User: How can a small protein grip a surface where a few exposed hydrophobic side chains sit among charged and polar ones? It has to cover the greasy part without stranding the charges beside it. My target is a rhodanese-like domain-containing protein from Bacteroidota, and my design is a 65-residue minibinder.

Target: MLNEAIKAFRCEELRELMHKEGEDIELVDIRRAADFCEGFIPGSVFLGLTGQFKEYASALLHPRRQIILVAPEGELEPGLALLSEAGLANIAGYVKGGLEAWKELGDPRDMIINVDAGEMAMDIPFDKNLVVLDVRQRWEFAEGHVQGAVNLPVAEMKDPLNIAQFDERDNLYLHSAYGYRSVIAASLLKIQGYHNLRNVTGGWDSIQHTRGIKIEKESASLN

Starting binder: MYVPTDRREVRISRESAERLFRRMLRQGSRDWFRVGKRLLFILRIEELPSGDVIIEYEYWEPERR

Expert: The binder lays a helix and several strands over the target's Pro160, Leu161 and Ala164, while its polar groups reach the target's Asp159, Gln165, Asp167 and Asp170. All structures and outcomes here are computed predictions, not measurements. Each step is built on the running best and compared with it.

User: True or false: p.Arg19Tyr is predicted to bind less tightly than the starting design.

Expert: True, so Arg19 stays. From the binder's helix, it rests against the target's Gln165 and Phe166 and forms a salt bridge with Asp170. Tyrosine has no positive charge to offer, which may explain the loss, but the variant cannot be placed reliably enough to read its contacts.

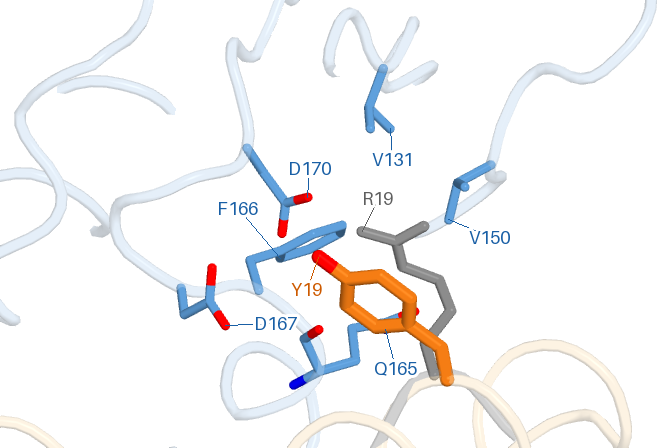
The p.Arg19Tyr variant laid onto the earlier pose near target Gln165, Phe166 and Asp170, with the old side chain gray, the new one orange and target residues blue. Each close-up shows one of several predicted models, with close polar atoms joined by dashes; the description keeps to bonds found in a majority of the models.

User: Say we put p.Ile12Met into the binder. Gain, loss, or no real change?

Expert: A large predicted gain, and this becomes the running best. On the first strand, isoleucine touches the target's Leu161, while methionine reaches Asn162 as well. Its longer, flexible chain may fit this edge of the patch more easily, although the binder's Val35 slips off target Pro160.

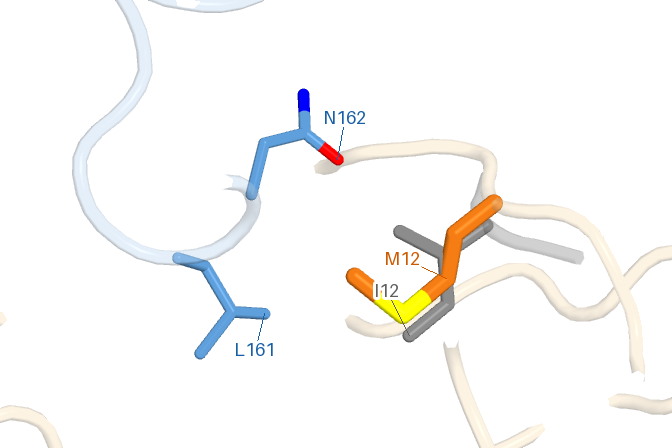
The change p.Ile12Met beside target Leu161 and Asn162.

User: Can p.Leu25Pro be regarded as beneficial?

Expert: No, it is predicted to be detrimental, and Leu25 stays. Neither side chain has a lasting target contact. However, proline lacks the backbone NH that a helix uses for hydrogen bonding. A distorted helix could explain why the binder's Arg23 loses a hydrogen bond to target Tyr194, and its Arg26 a salt bridge to target Asp167.

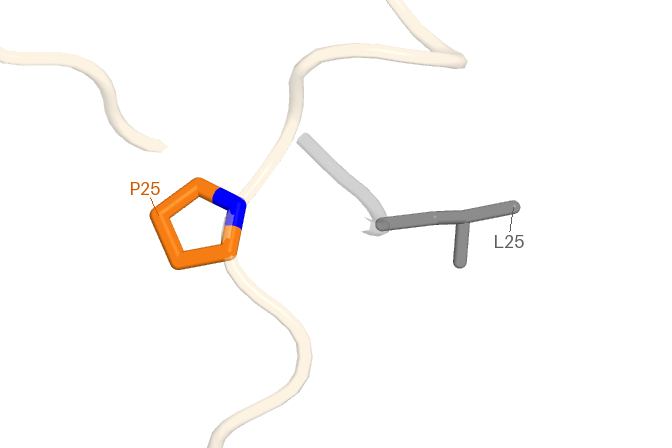
The change p.Leu25Pro, with the old binder laid onto the new pose and no target residue near enough to draw.

User: If p.Phe33Ile were the only difference from the running best, would predicted binding remain the same?

Expert: No, it is predicted to increase, and Ile33 is carried forward. This second-strand position trades contact with the target's Leu161 for Ala164. The binder's Arg23 gains a hydrogen bond to the backbone of target Phe166, and its Val35 returns to target Pro160. The smaller side chain perhaps lets its neighbors settle closer.

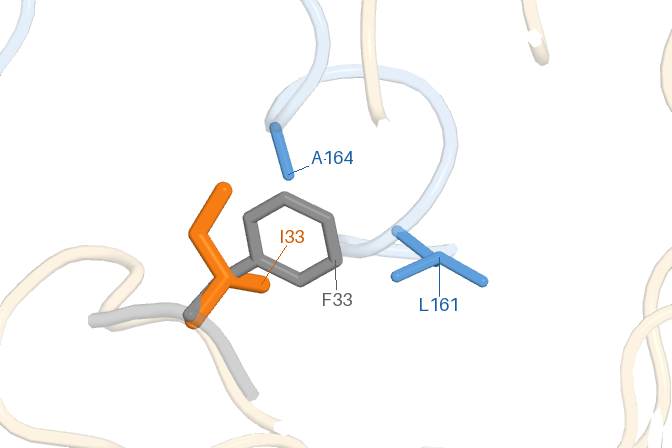
The change p.Phe33Ile with target Leu161 and Ala164.

User: Tell me whether p.Arg26Ser leaves the binder better or worse off.

Expert: Neither; predicted binding is about equal, and Arg26 stays. Serine gives up this helix residue's salt bridge to target Asp167, but also removes a positive charge from beside target Arg169. The two effects may roughly cancel.

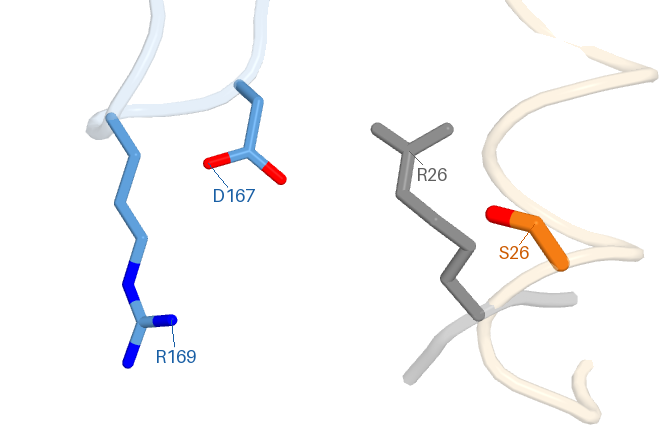
The change p.Arg26Ser with target Asp167 and Arg169.

User: Hypothetically, would p.Val10Arg with p.Met12Leu make this binder worse or better?

Expert: Far worse in the prediction, so neither is kept. On the first strand, Arg10 retains valine's contacts with target Asp159 and Leu161 and adds a salt bridge to Asp159. Leu12 meets target Leu161, which Met12 only grazes in the running best, but the binder's Leu20 loses that leucine. A charge beside the hydrophobic patch may cost more than its bridge repays, though the two changes cannot be separated.

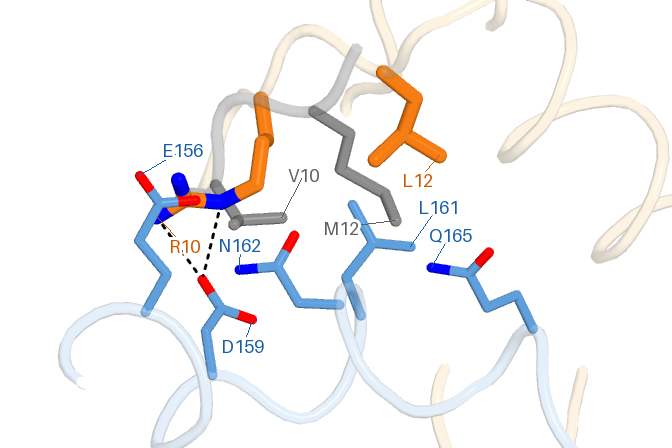
The changes p.Val10Arg and p.Met12Leu near target Asp159, Leu161 and Asn162.

User: True or false: p.Phe41Tyr with p.Pro49Glu is predicted to bind less tightly than the running best.

Expert: False; computed binding is roughly equal, and the running best stands. Binder position 41, on the third strand, and position 49, in a loop, make no consistent target contact before or after, which probably explains the tolerance.

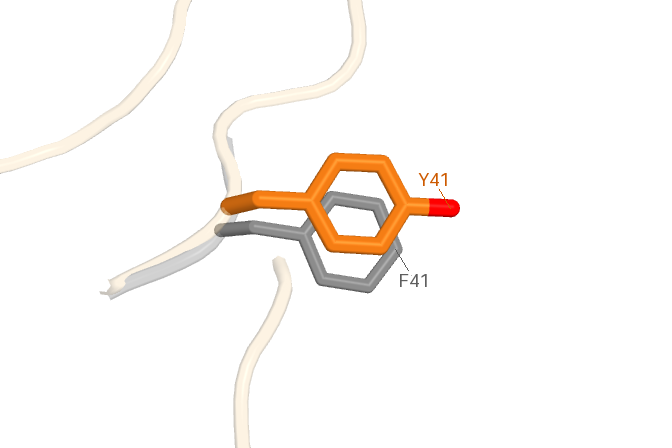
The change p.Phe41Tyr, with no target residue close enough to show.

User: Say we introduce p.Met24Ser and p.Val35Phe. Gain, loss, or no real change?

Expert: A large predicted loss, and both are dropped. Helix position 24 holds no contact with the target either way. On the second strand, Phe35 keeps valine's contacts with target Pro160, Ala164 and Gln192 and adds Ile163, but the binder's Leu40 leaves target Pro160. The ring may wedge the surfaces apart, or serine may weaken the helix.

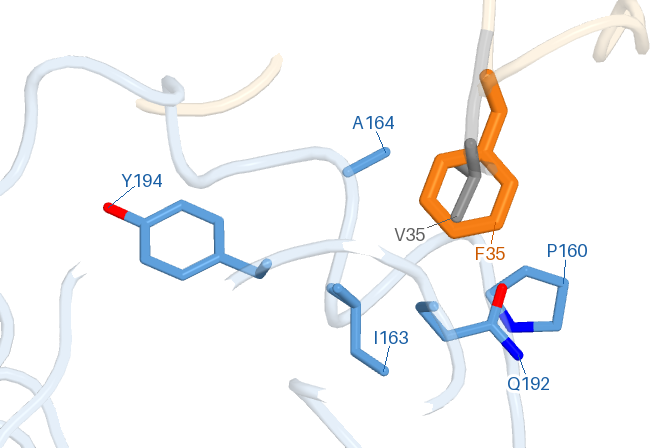
The change p.Val35Phe among target Pro160, Ile163, Ala164 and Gln192.

User: Can p.Arg19Glu with p.Arg26Asp be regarded as beneficial?

Expert: No, the pair is predicted to be highly detrimental, so both arginines stay. The helix loses its salt bridges to target Asp170 and Asp167. Glu19 merely leans on target Gln165, and Asp26 finds no lasting partner. Placing two acids toward these aspartates plausibly causes repulsion, though each one's share is unknown.

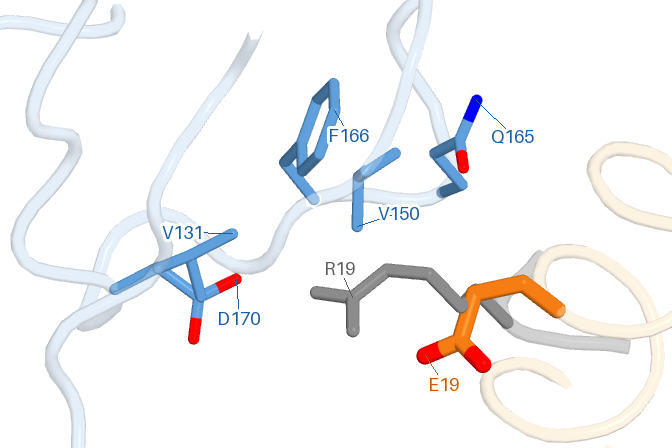
The change p.Arg19Glu near target Gln165, Phe166 and Asp170.

User: If p.Val10Leu and p.Leu20Phe were the only differences, would predicted binding remain the same?

Expert: No, it is predicted to fall sharply, and neither is kept. Strand residue Val10 and helix residue Leu20 both touch target Leu161, with Leu20 also covering target Ala164 and Gln165. Enlarging both may overcrowd that spot, but the variant's pose is too uncertain to tell.

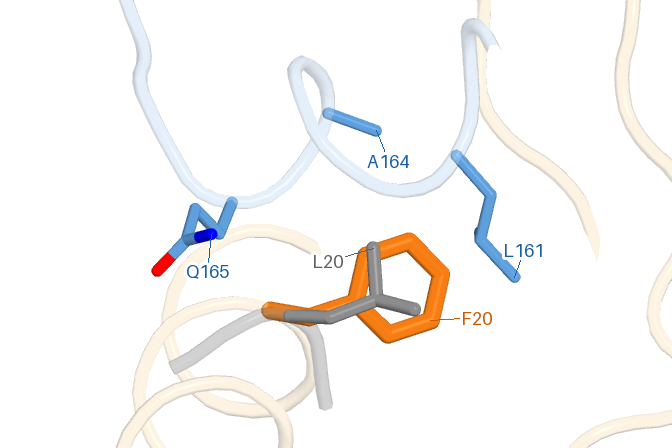
The change p.Leu20Phe with target Leu161, Ala164 and Gln165.

User: Tell me whether p.Tyr57Phe leaves predicted binding better or worse.

Expert: Far worse, so Tyr57 stays. This fourth-strand ring still meets target Leu161, but without the hydroxyl it loses its hydrogen bond and packing with target Asp159. The binder's Arg8 picks up a salt bridge to that aspartate, apparently without making up the difference. The hydroxyl seems important in this setting.

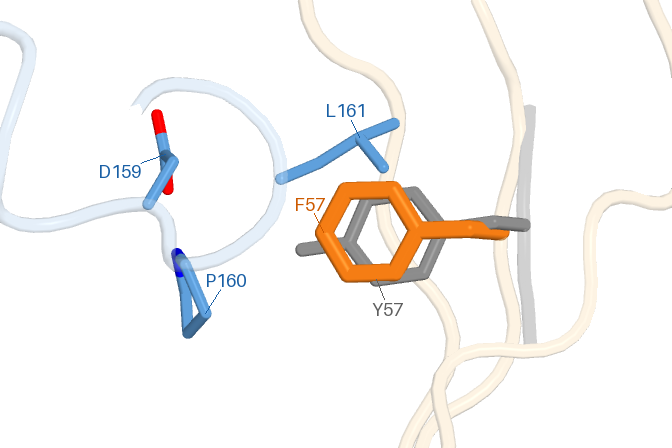
The change p.Tyr57Phe with target Asp159, Pro160 and Leu161.

User: Hypothetically, would p.Arg38Met make the binder worse or better?

Expert: Better, by prediction, and it becomes the running best. This third-strand position exchanges a salt bridge with target Glu23 for packing against target Pro160. Exposed salt bridges compete with water, so covering the proline ring may be worth more.

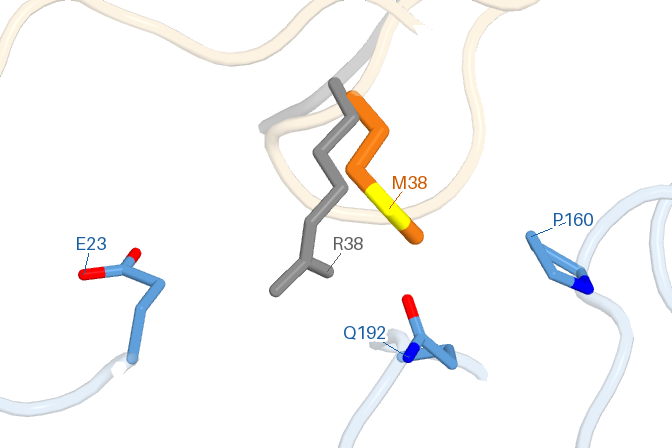
The change p.Arg38Met with target Glu23, Pro160 and Gln192.

User: True or false: p.Leu48Asp is predicted to bind less tightly than the running best.

Expert: False; modelled binding is about the same, and Leu48 stays. Neither residue at this third-strand position engages the target. The binder's Met12 gains contact with target Leu161 and Asn162, without evident benefit.

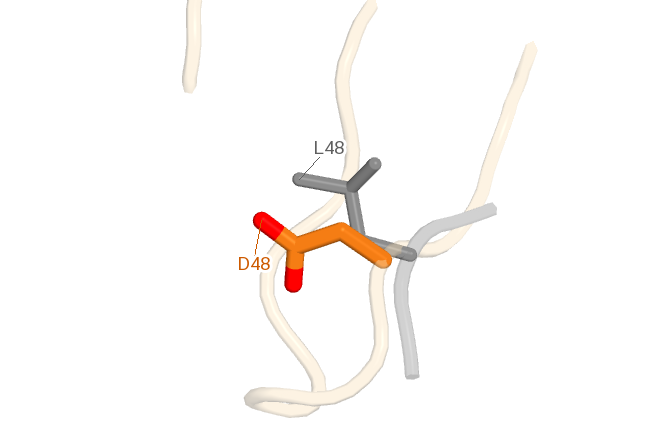
The change p.Leu48Asp, with no target residue within drawing range.

User: Say we make p.Ser16Met. Gain, loss, or no real change?

Expert: A predicted loss, so Ser16 stays. From the helix, serine hydrogen-bonds to target Gln165, whereas methionine only lies against it. Nonpolar bulk appears to be a poor substitute for a hydrogen bond on this polar rim.

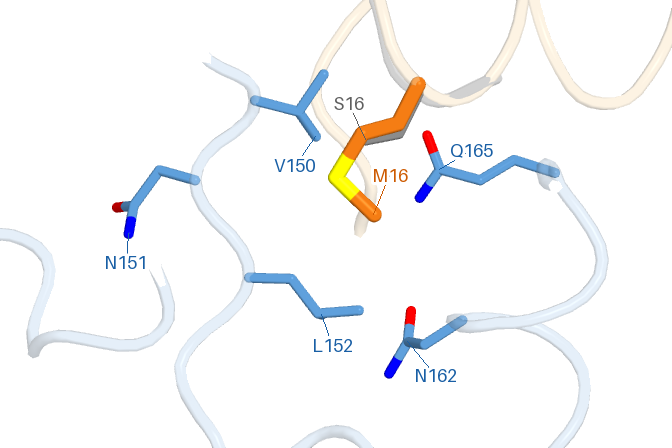
The change p.Ser16Met near target Asn151, Asn162 and Gln165.

User: Can p.Val35Ile with p.Tyr57Gln be regarded as beneficial?

Expert: No, predicted binding is far weaker, and both are dropped. Ile35 touches the same target residues as valine. Gln57 keeps target Leu161 but loses Asp159, which bonds to the binder's Tyr59 instead. This echoes the phenylalanine result at position 57, though extra bulk at 35 may contribute.

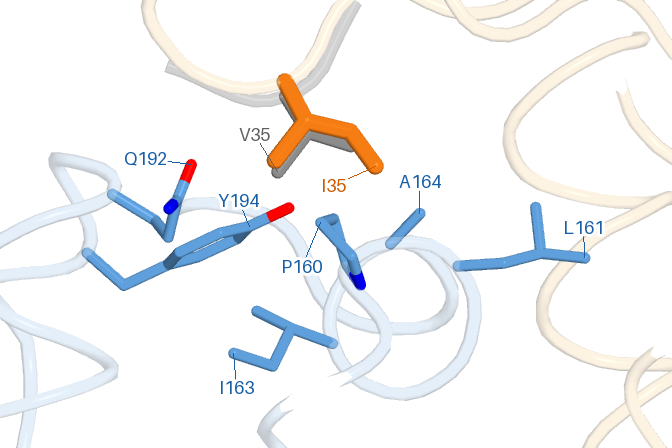
The change p.Val35Ile among target Pro160, Ala164 and Gln192.

User: If p.Met38Arg and p.Tyr59Ile were the only differences, would predicted binding remain the same?

Expert: No, it is predicted to increase, and both are carried forward. On the fourth strand, Ile59 reaches target Pro160, where tyrosine has no stable contact. The restored Arg38 touches that proline, as methionine does, and also hydrogen-bonds to target Gln192. The binder's Arg8 gains bonds to target Lys158 and Asp159, while its Gly36 loses a backbone bond to target Gln192. Only Ile59 distinguishes this design from the running best before p.Arg38Met, so it accounts for the advantage over that design.

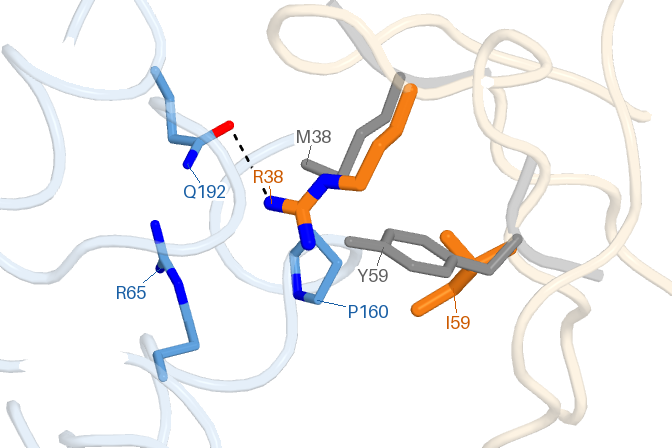
The changes p.Met38Arg and p.Tyr59Ile with target Arg65, Pro160 and Gln192.

User: Tell me whether p.Ser16Asn leaves the binder better or worse off.

Expert: Neither; predicted binding looks about equal, and Ser16 stays. Asparagine rests on target Gln165 and hydrogen-bonds to the backbone of target Asn151 instead. Keeping a polar bond may be why it is tolerated where methionine is not, even though the binder's Tyr57 and Ile59 lose touch with target Pro160.

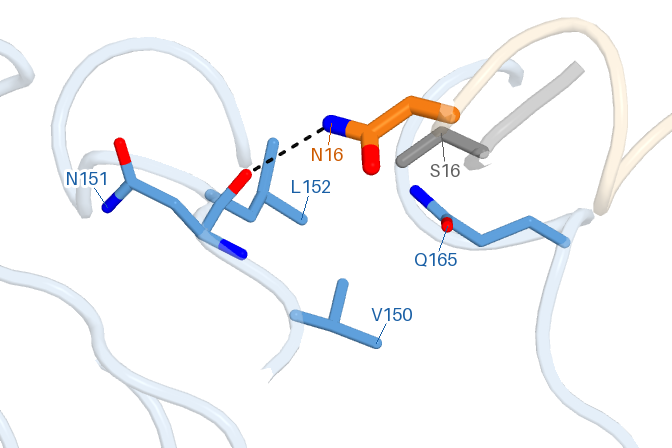
The change p.Ser16Asn near target Asn151 and Gln165.

User: Hypothetically, would p.Ile33Phe with p.Val35Met make the binder worse or better?

Expert: Far worse in the prediction, and neither is kept. Position 33 switches from target Ala164 back to Leu161, and Met35 adds target Ile163. Meanwhile the binder's Tyr57 and Ile59 leave target Pro160, and its Arg8 loses the salt bridge to target Asp159. Added bulk on the second strand may displace the sheet. Phe33 alone ranks below isoleucine in an earlier step, but methionine's share is unresolved.

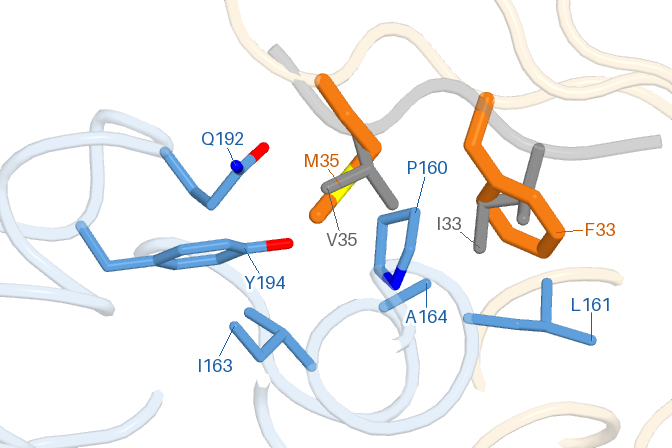
The changes p.Ile33Phe and p.Val35Met among target Pro160, Leu161, Ile163 and Ala164.

User: Which design ranks best overall?

Expert: The one carrying p.Ile12Met, p.Phe33Ile and p.Tyr59Ile. It is predicted to bind far better than the start, and its interface is modelled with confidence.

Final binder: MYVPTDRREVRMSRESAERLFRRMLRQGSRDWIRVGKRLLFILRIEELPSGDVIIEYEIWEPERR

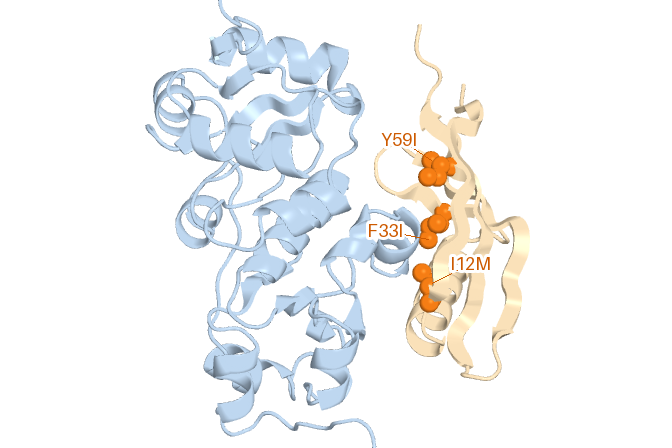
The whole final complex, with the target pale blue, the binder pale orange and the side chains that differ from the start as orange spheres.

User: What does this target want from a binder?

Expert: The predictions favor closely fitted hydrophobic cover for the target's Pro160, Leu161 and Ala164. The binder supplies it through Val10, Leu20, Val35, Leu40 and Ile55, with flexible methionine at 12 and isoleucine in place of aromatic rings at 33 and 59. At binder position 38, either methionine or arginine can reach the proline, depending on its neighbors. Tyrosine is favored at 57, although its hydrogen bond to target Asp159 is absent from the final model, where the binder's Arg8 pairs with that acid.

Around the rim, they favor a small hydrogen-bonding side chain at binder position 16 and arginine at 19, facing target Asp170. Binder positions 41, 48 and 49 tolerate the changes tried, and 26 tolerates serine. The predictions argue against proline in the helix, a pair of acids facing the target's aspartates, and larger residues at 10, 20 or 35, though that last caution rests only on paired changes.